The binder covered a largely helical surface of a bacterial thioesterase domain-containing protein, where charged side chains and histidines lay among hydrophobic ones, next to a nonpolar patch formed by loops. It was a nanobody (VHH), and residues are numbered sequentially along each chain, not by an antibody scheme. All structures and changes in binding were computed from modelled interfaces, not measured.

Target sequence: MGFRAPIRVCFGDIDNAGIVYYPRVMHYFHLAMEEFFGSELKIDYAEVIHRRKVSLPTVHLESDFRRRLAYGDRIDMEVTVRRIGRTSITWGYRGYRLREREELAVEGHNVTVCVNNDTFEKMEVPEWLRKTLLPYLREPLEK

Starting nanobody: EVQLVESGGGLVQAGGSLRLSCVASGIDIRISMIAWYRQPPGNERDWVATITYKTIAYADSVKGRFTVSRDNAKNTLYLQMNSLEPEDTATYYCWDIYIFIWGQGTLVTVSS

Co-folded model of the target and the binder:
Amino acid sequence: MGFRAPIRVCFGDIDNAGIVYYPRVMHYFHLAMEEFFGSELKIDYAEVIHRRKVSLPTVHLESDFRRRLAYGDRIDMEVTVRRIGRTSITWGYRGYRLREREELAVEGHNVTVCVNNDTFEKMEVPEWLRKTLLPYLREPLEK
Amino acid sequence: EVQLVESGGGLVQAGGSLRLSCVASGIDIRISMIAWYRQPPGNERDWVATITYKTIAYADSVKGRFTVSRDNAKNTLYLQMNSLEPEDTATYYCWDIYIFIWGQGTLVTVSS
């Protein structure tokens, strides 16, 4: 069982029909990744950006919506590390909606690239980050 | 097309105030992680402040003098700069950290 970040669907996340507005899923993925750093890796994401001078902008995102999400829903967002490349990290996400039953509601992945926050140019995944993430590297679950 | 456009820069006397705007298009600032950076003439860019959906952080050099806010209806981020000092002279940029987009910058000059 991988790391799971708790997420609540907030009023600002929904459309006029009371259902989560689609682009908010990217936000949920980013929140889960930030929580993974802070809670699991014990490295505050602000420290990564401002003290370690590394940012992780997204260059590719895919998501599948399996069940609707409404205001007040609780989501356990499972975060995995699918691949650690030379300059990029692929993150996997599986969001489980928690009602009477836990049900997979959204899943996807994104690709982030490492950027040096002193030069603002693409860089190789720093050795400290590669070593930190390596224990969490898992191949994606195939459909 | 995703863009960030800064405005509101100009000349101001020391002790004065100025409000900068960062207008976003193609992204939703409510869920972005956006930072203000500044580049003094002939120097590297320095971090000023960062806003996320729930938190705001400031560099020590600007705490208590600068305030970040946003207007969700206008998709605009603001930097209210008070008690300006000559050392605050710089080109100010907003930067979307998640997708790595910079604005073109707005110049602030603080005269002594």
């Amino acid at each position: 069982m991988g790391f799971r970040a708790p997420i609540r669907v907030c009023f600002g996340d929904i459309d006029n029909a009371g259902i989560v507005y689609y682009p908010r899923v990217m936000h949920y993925f980013h929140l889960a990744m930030e929580e993974f750093f802070g809670s699991e890796l014990k490295i505050d994401y602000a420290e990564v950006i401002h003290r370690r001078k590394v940012s992780l902008p997204t260059v590719h995102l895919e998501s599948d919506f399996r069940r609707r999400l409404a205001y007040g829903d609780r989501i356990d967002m499972e975060v995995t590390v699918r691949r650690i490349g030379r300059t990029s990290i692929t993150w996997g996400y599986r969001g489980y909606r928690l009602r009477e039953r836990e049900e997979l509601a959204v899943e996807g992945h994104n690709v982030t690239v490492c950027v040096n926050n002193d030069t603002f140019e693409k860089m190789e995944v720093p050795e400290w980050l590669r070593k930190t993430l390596l224990p969490y590297l898992r191949e994606p679950l195939e459909k | 097309e995703v863009q960030l456009v800064e405005s509101g820069g100009g000349l101001v006397q020391a002790g004065g105030s100025l409000r900068l705007s960062c207008v976003a298009s193609g992204i939703d600032i409510r869920i972005s992680m956006i930072a203000w950076y500044r580049q003094p003439p002939g120097n590297e860019r320095d971090w000023v402040a960062t806003i996320t959906y729930k938190t705001i952080a400031y560099a020590d050099s600007v705490k208590g003098r600068f305030t970040v806010s946003r207007d969700n209806a206008k998709n605009t981020l603001y930097l209210q700069m008070n008690s300006l000092e000559p050392e605050d002279t710089a080109t100010y940029y907003c930067w979307d950290i998640y997708i790595f987009i910079w604005g073109q910058g707005t110049l602030v000059t603080v005269s002594s």

At the start, the binder's CDR1 lay by target Arg24 and His27, CDR2 reached Leu31 and His50, and CDR3 spanned the surface from His30 to Phe120. Framework residues also met target His50 and Phe120. Each round edited the parent, the best design up to that point.

## Round 1

Y53R/W95Y gave a poorer predicted binder. In the parent, binder Tyr53 rested on target His27 and Leu31, and binder Trp95 on Ser55, Asn117 and Phe120. A charge at the first site or a smaller ring at the second may have spoiled this packing, but the variant could not be placed reliably.

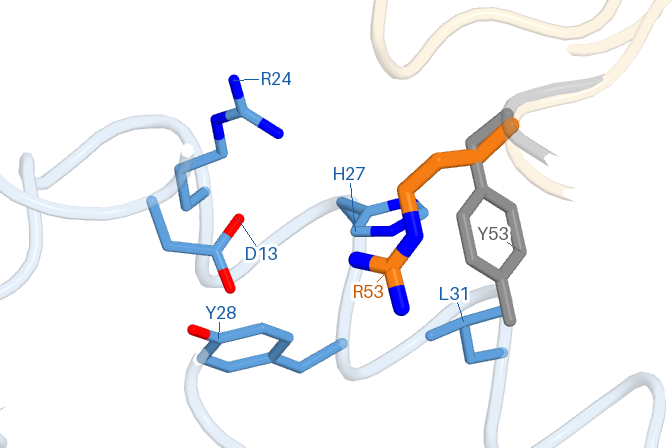
Y53R laid onto the parent's pose near target His27 and Leu31, with the old side chain gray, the new one orange and target residues blue. The close-ups each come from a single predicted structure, whose polar contacts are dashed; the description keeps to bonds found in a majority of the models.

## Round 2

D28V/Y53D/Y98H was predicted to bind more weakly. Binder Asp28 had only grazed target Arg24, while binder Tyr98 had packed against His30 and hydrogen-bonded to Glu34 and the Thr58 backbone. Aspartate at 53 would be a poor neighbour for target Leu31, though with three edits and an uncertain pose, none could be singled out.

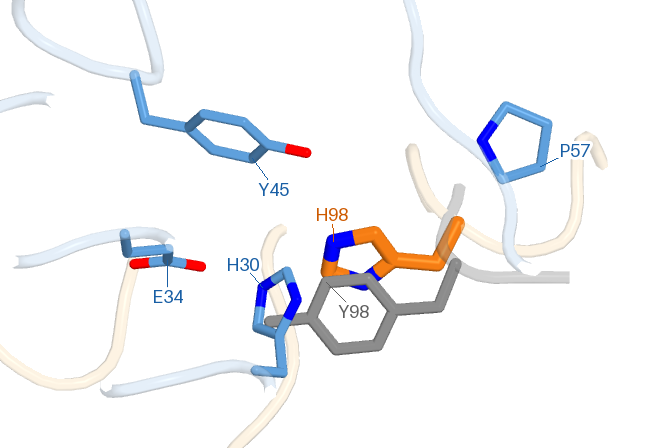
Y98H among target His30, Glu34, Tyr45 and Pro57.

## Round 3

Y53F/W95F was a poorer predicted binder than the parent. Both positions stayed aromatic, but one lost its hydroxyl and the other its broad indole. No dependable pose emerged, so the result only suggested that aromatic character alone was not enough at one or both sites.

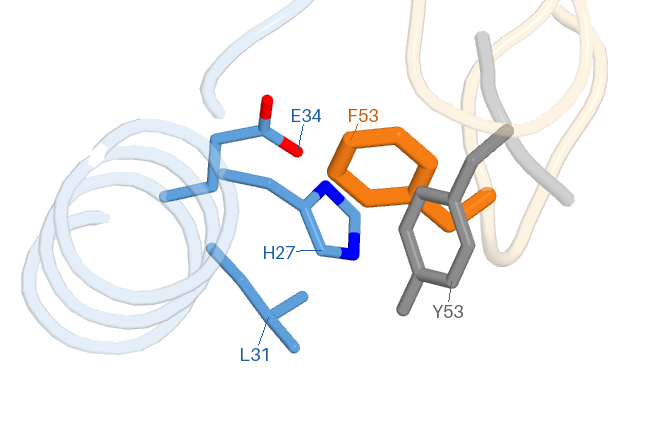
Y53F beside target His27, Leu31 and Glu34.

## Round 4

With I31L/I97V/F100R, predicted binding weakened. Binder Ile31 had touched target Arg24 and His27, Ile97 had met Ile49, and Phe100 had sat against Pro57, Val115 and Phe120. Putting arginine on that nonpolar patch seemed the likeliest cost, although the new contacts could not be established.

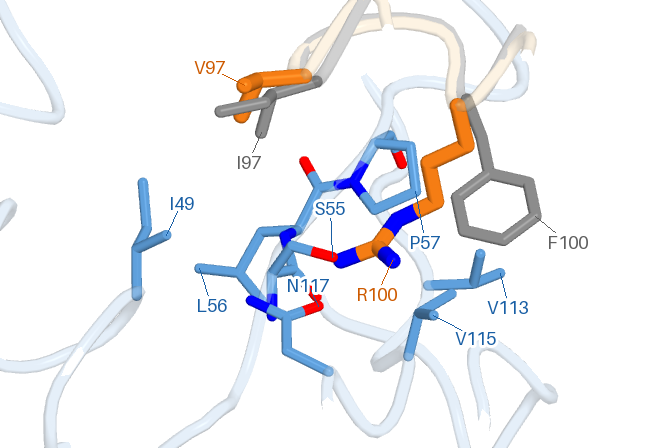
F100R and I97V laid onto the parent's pose near target Ile49, Pro57 and Val115.

## Round 5

D28E/Y53D was predicted to bind more weakly, leaving the starting design as the parent. The variant had no trustworthy pose. Position 28 kept its charge, whereas position 53 lost the ring that had covered target His27 and Leu31, plausibly the more damaging change.

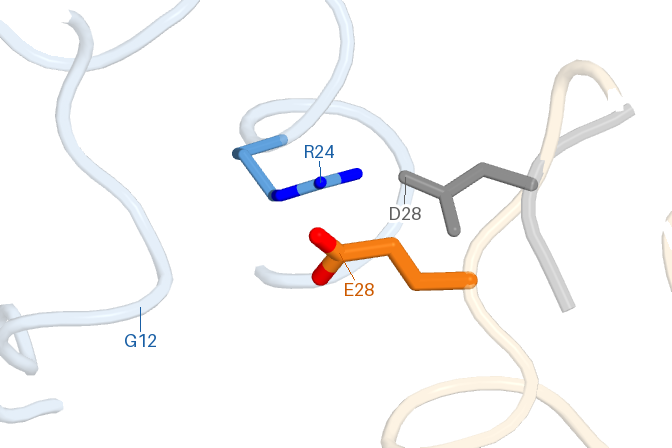
D28E near target Gly12 and Arg24.

## Round 6

I31L/I34L/Y98H was a far better predicted binder and became the parent. Binder Leu31 kept the contact with target His27 but exchanged Arg24 for the target's own Leu31. Binder His98 preserved the tyrosine's contacts with His30, Glu34 and Thr58 and added packing against Tyr45, suggesting that a compact polar ring fitted well. Position 34 had no lasting target contact before or after.

Elsewhere, binder Ile27 and Asp28 engaged target His27, and binder Arg30 no longer lay close to the like-charged Arg24, although Asp28 now approached target Asp13. I31L and Y98H had each appeared in a losing combination, so the credit belonged to this set as a whole.

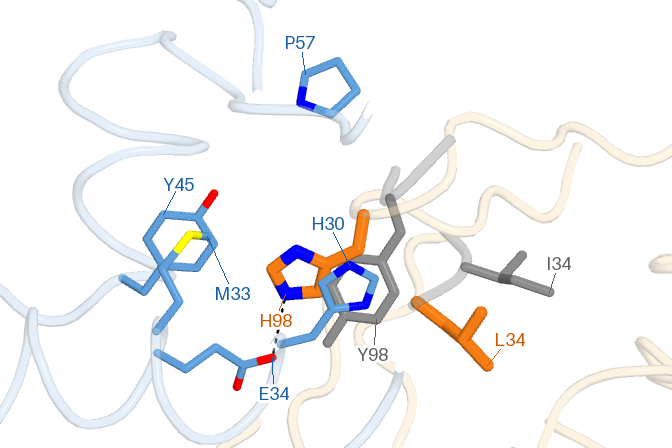
Y98H and I34L, with target His30, Glu34 and Tyr45.

## Round 7

I29V/I99M was predicted to bind more tightly, and both edits were carried forward. Binder position 29 made no steady contact in either form, and Met99 lay against target Met26, as isoleucine had. Binder Tyr53 lost a hydrogen bond to target Glu35, and binder Arg30 again neared Arg24. These contacts did not explain the gain.

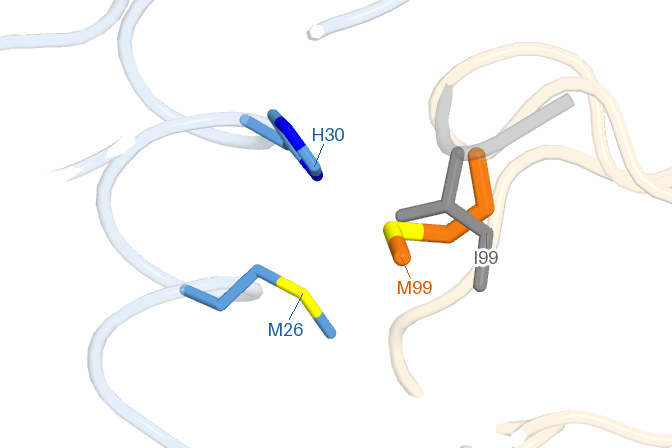
I99M beside target Met26 and His30.

## Round 8

S32N/A57D/I97N produced a far poorer predicted binder, with no reliable placement. Binder Ser32 and Ala57 had only brushed target His27 and His50, respectively, while Ile97 had packed against Ile49. Asparagine may have disrupted that hydrophobic pairing, or the larger side chains at 32 and 57 may have lacked room.

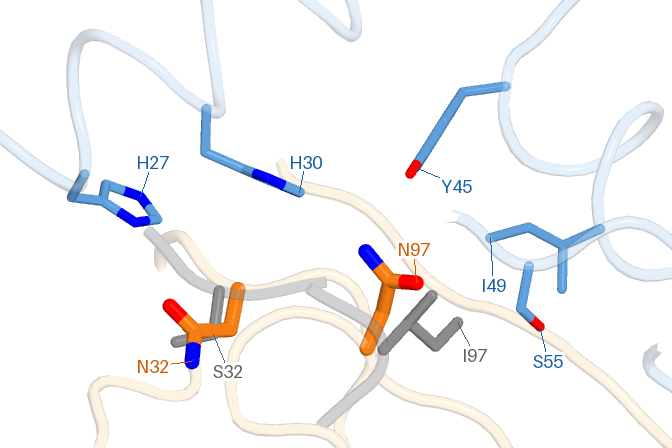
I97N and S32N, with target His27, Tyr45 and Ile49.

## Round 9

D28L/H98W was predicted to bind more weakly. Binder Leu28 still touched target Arg24 and removed the like-charge pairing with Asp13, but gave up the parent's salt bridge to Arg24. Binder Trp98 added packing against Met33 and Leu56 while losing the hydrogen bond to Glu34. The extra packing apparently did not repay the lost polar interactions.

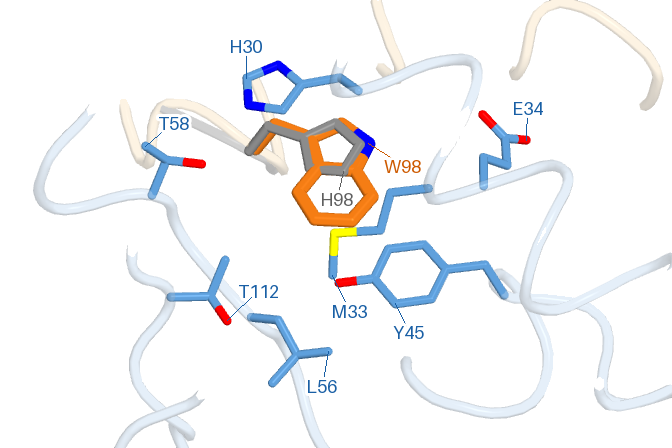
H98W among target His30, Met33, Glu34, Tyr45 and Leu56.

## Round 10

Predicted binding was much weaker with S32L/W95L. Binder Trp95 had leaned on target Phe120, a ring contact that leucine might not reproduce, and leucine at 32 might have crowded target His27. Without a credible pose, both remained guesses.

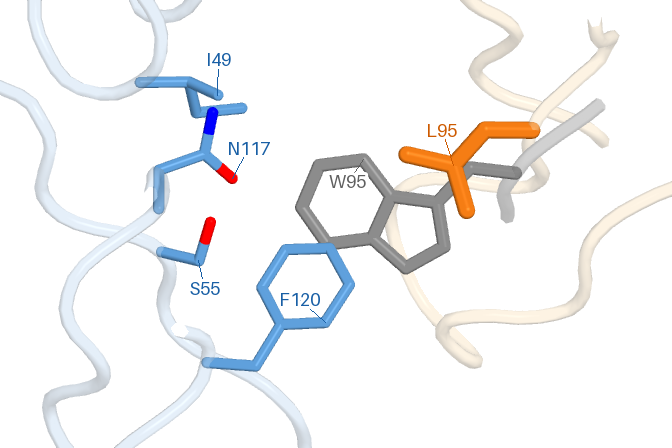
W95L near target Ile49, Ser55, Asn117 and Phe120.

## Round 11

D28V/T52G gave a better predicted binder and the next parent. Binder Val28 lost the salt bridge to target Arg24 but still packed there, kept the backbone hydrogen bond to His27 and gained packing against it. Gly52 lost threonine's faint contact with target Glu34.

Two like-charge pairings disappeared, binder Asp28 with target Asp13 and binder Arg30 with target Arg24, which may have outweighed the lost bridge. D28V had also been part of the losing set in round 2, so its own contribution remained uncertain.

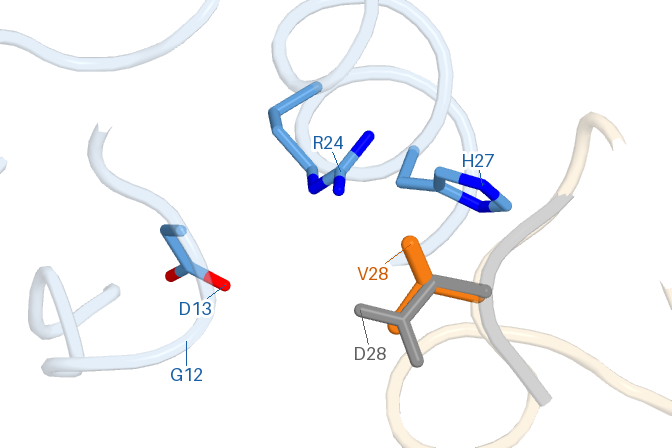
D28V beside target Asp13, Arg24 and His27.

## Round 12

S32Y/K54N was a much poorer predicted binder, and its pose was unresolved. Asparagine could not preserve the salt bridge from binder Lys54 to target Glu35, and tyrosine added bulk near target His27. Every enlargement of Ser32 had now accompanied a large loss, hinting at limited space, though always alongside other edits.

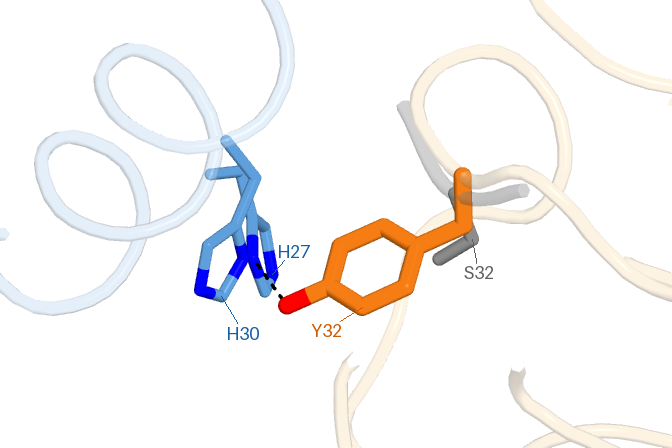
S32Y near target His27 and His30.

## Round 13

I27L/I97V left predicted binding essentially unchanged, and the parent was retained. Binder Val97 still packed against target Ile49, Leu27 touched His27 more lightly than isoleucine had, and binder Met33 lost contact with Ala46. Both edited sites appeared to tolerate a similar aliphatic side chain.

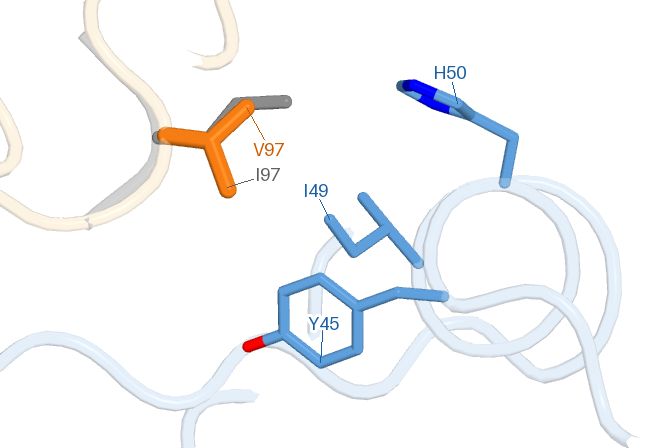
I97V beside target Tyr45, Ile49 and His50.

## Round 14

R30Y/T55K was predicted to bind far more weakly. In the parent, binder Arg30 lay against target Cys10 and formed a salt bridge with Asp13. Tyr30 replaced these contacts with hydrogen bonds to Asp13. Binder Lys55 lost threonine's hydrogen bond to target Asp44 and scarcely touched it, despite their opposite charges. These losses, with that of binder Val28's backbone bond to His27, probably outweighed the contacts gained elsewhere.

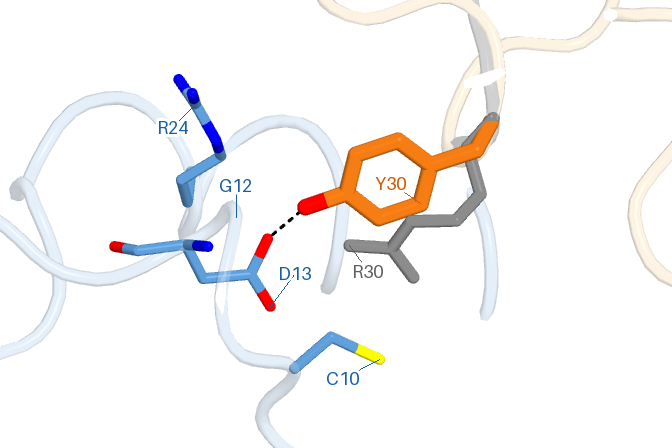
R30Y near target Cys10, Asp13 and Arg24.

## Round 15

L31D/W95F made a far poorer predicted binder. Binder Asp31 lost leucine's packing against target His27 and brought a negative charge close to Asp13. Phe95 lost the light contacts that tryptophan had made with target Ile49, Ser55, Asn117 and Phe120. Repulsion and reduced packing could both have contributed.

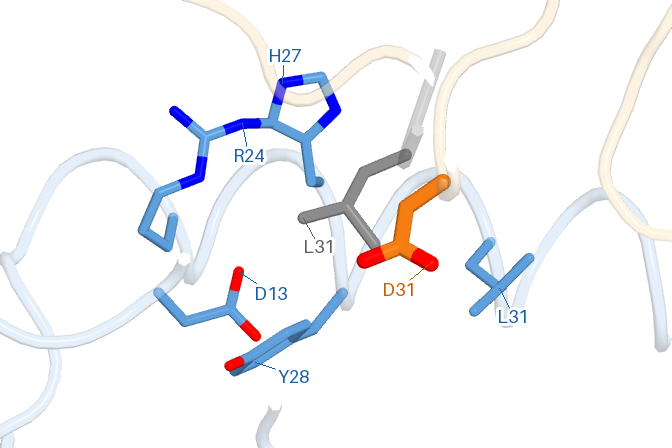
L31D among target Asp13, Arg24 and His27.

## Round 16

R30T/L31D was predicted to bind much more weakly. Binder Thr30 lost arginine's contacts with target Cys10 and Asp13. This time binder Asp31 formed a salt bridge with Arg24 and engaged His27, but it still lay near Asp13, and binder Ile27 and Val28 lost their hold on His27. The new bridge apparently could not offset this wider disturbance of CDR1.

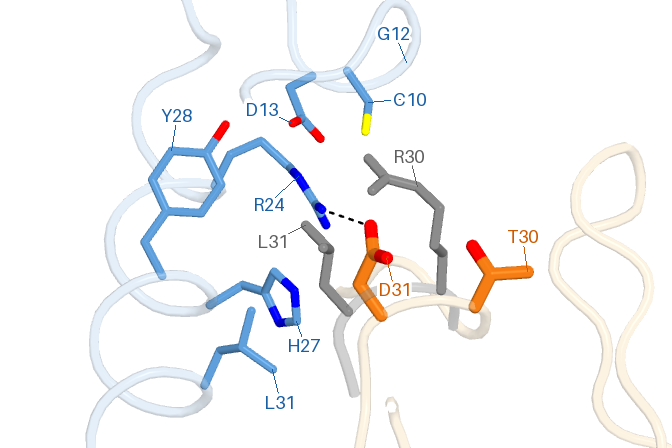
L31D and R30T, with target Cys10, Asp13, Arg24 and His27.

## The resulting design

The best design came from round 11 and carried D28V/I29V/I31L/I34L/T52G/Y98H/I99M. It was a far better predicted binder than the starting nanobody, with a confidently modelled interface.

Final nanobody: EVQLVESGGGLVQAGGSLRLSCVASGIVVRLSMLAWYRQPPGNERDWVATIGYKTIAYADSVKGRFTVSRDNAKNTLYLQMNSLEPEDTATYYCWDIHMFIWGQGTLVTVSS

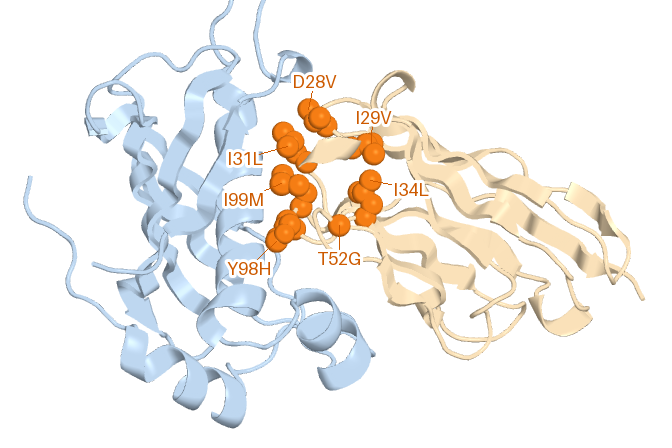
The whole final complex, with the target pale blue, the binder pale orange and side chains that differ from the start as orange spheres.

In CDR1, the predictions favored aliphatic side chains at binder positions 27, 28 and 31 around target His27, with Arg30 paired to target Asp13. In CDR2, they favored keeping Tyr53 against target Leu31, with Lys54 and Thr55 as polar partners for target Glu35 and Asp44.

In CDR3, the preferred design had histidine at 98, packed against target His30 and Tyr45 and hydrogen-bonded to Glu34 and, through its backbone, to Thr58. Hydrophobic residues flanked it: isoleucine or valine at 97 for target Ile49, methionine at 99 for Met26, and phenylalanine at 100 for Pro57, Val115 and Phe120. The binder's framework aromatics Tyr37, Trp47 and Trp102 completed the contact around target His50, Asn117 and Phe120.

The predictions disfavored variants with aspartate at binder position 31, larger residues at 32, polar or charged residues at 97 or 100, tryptophan at 98, or replacements for Arg30, Tyr53, Lys54, Thr55 or Trp95. Because every round combined edits, these preferences were inferred from groups of changes, not established one residue at a time.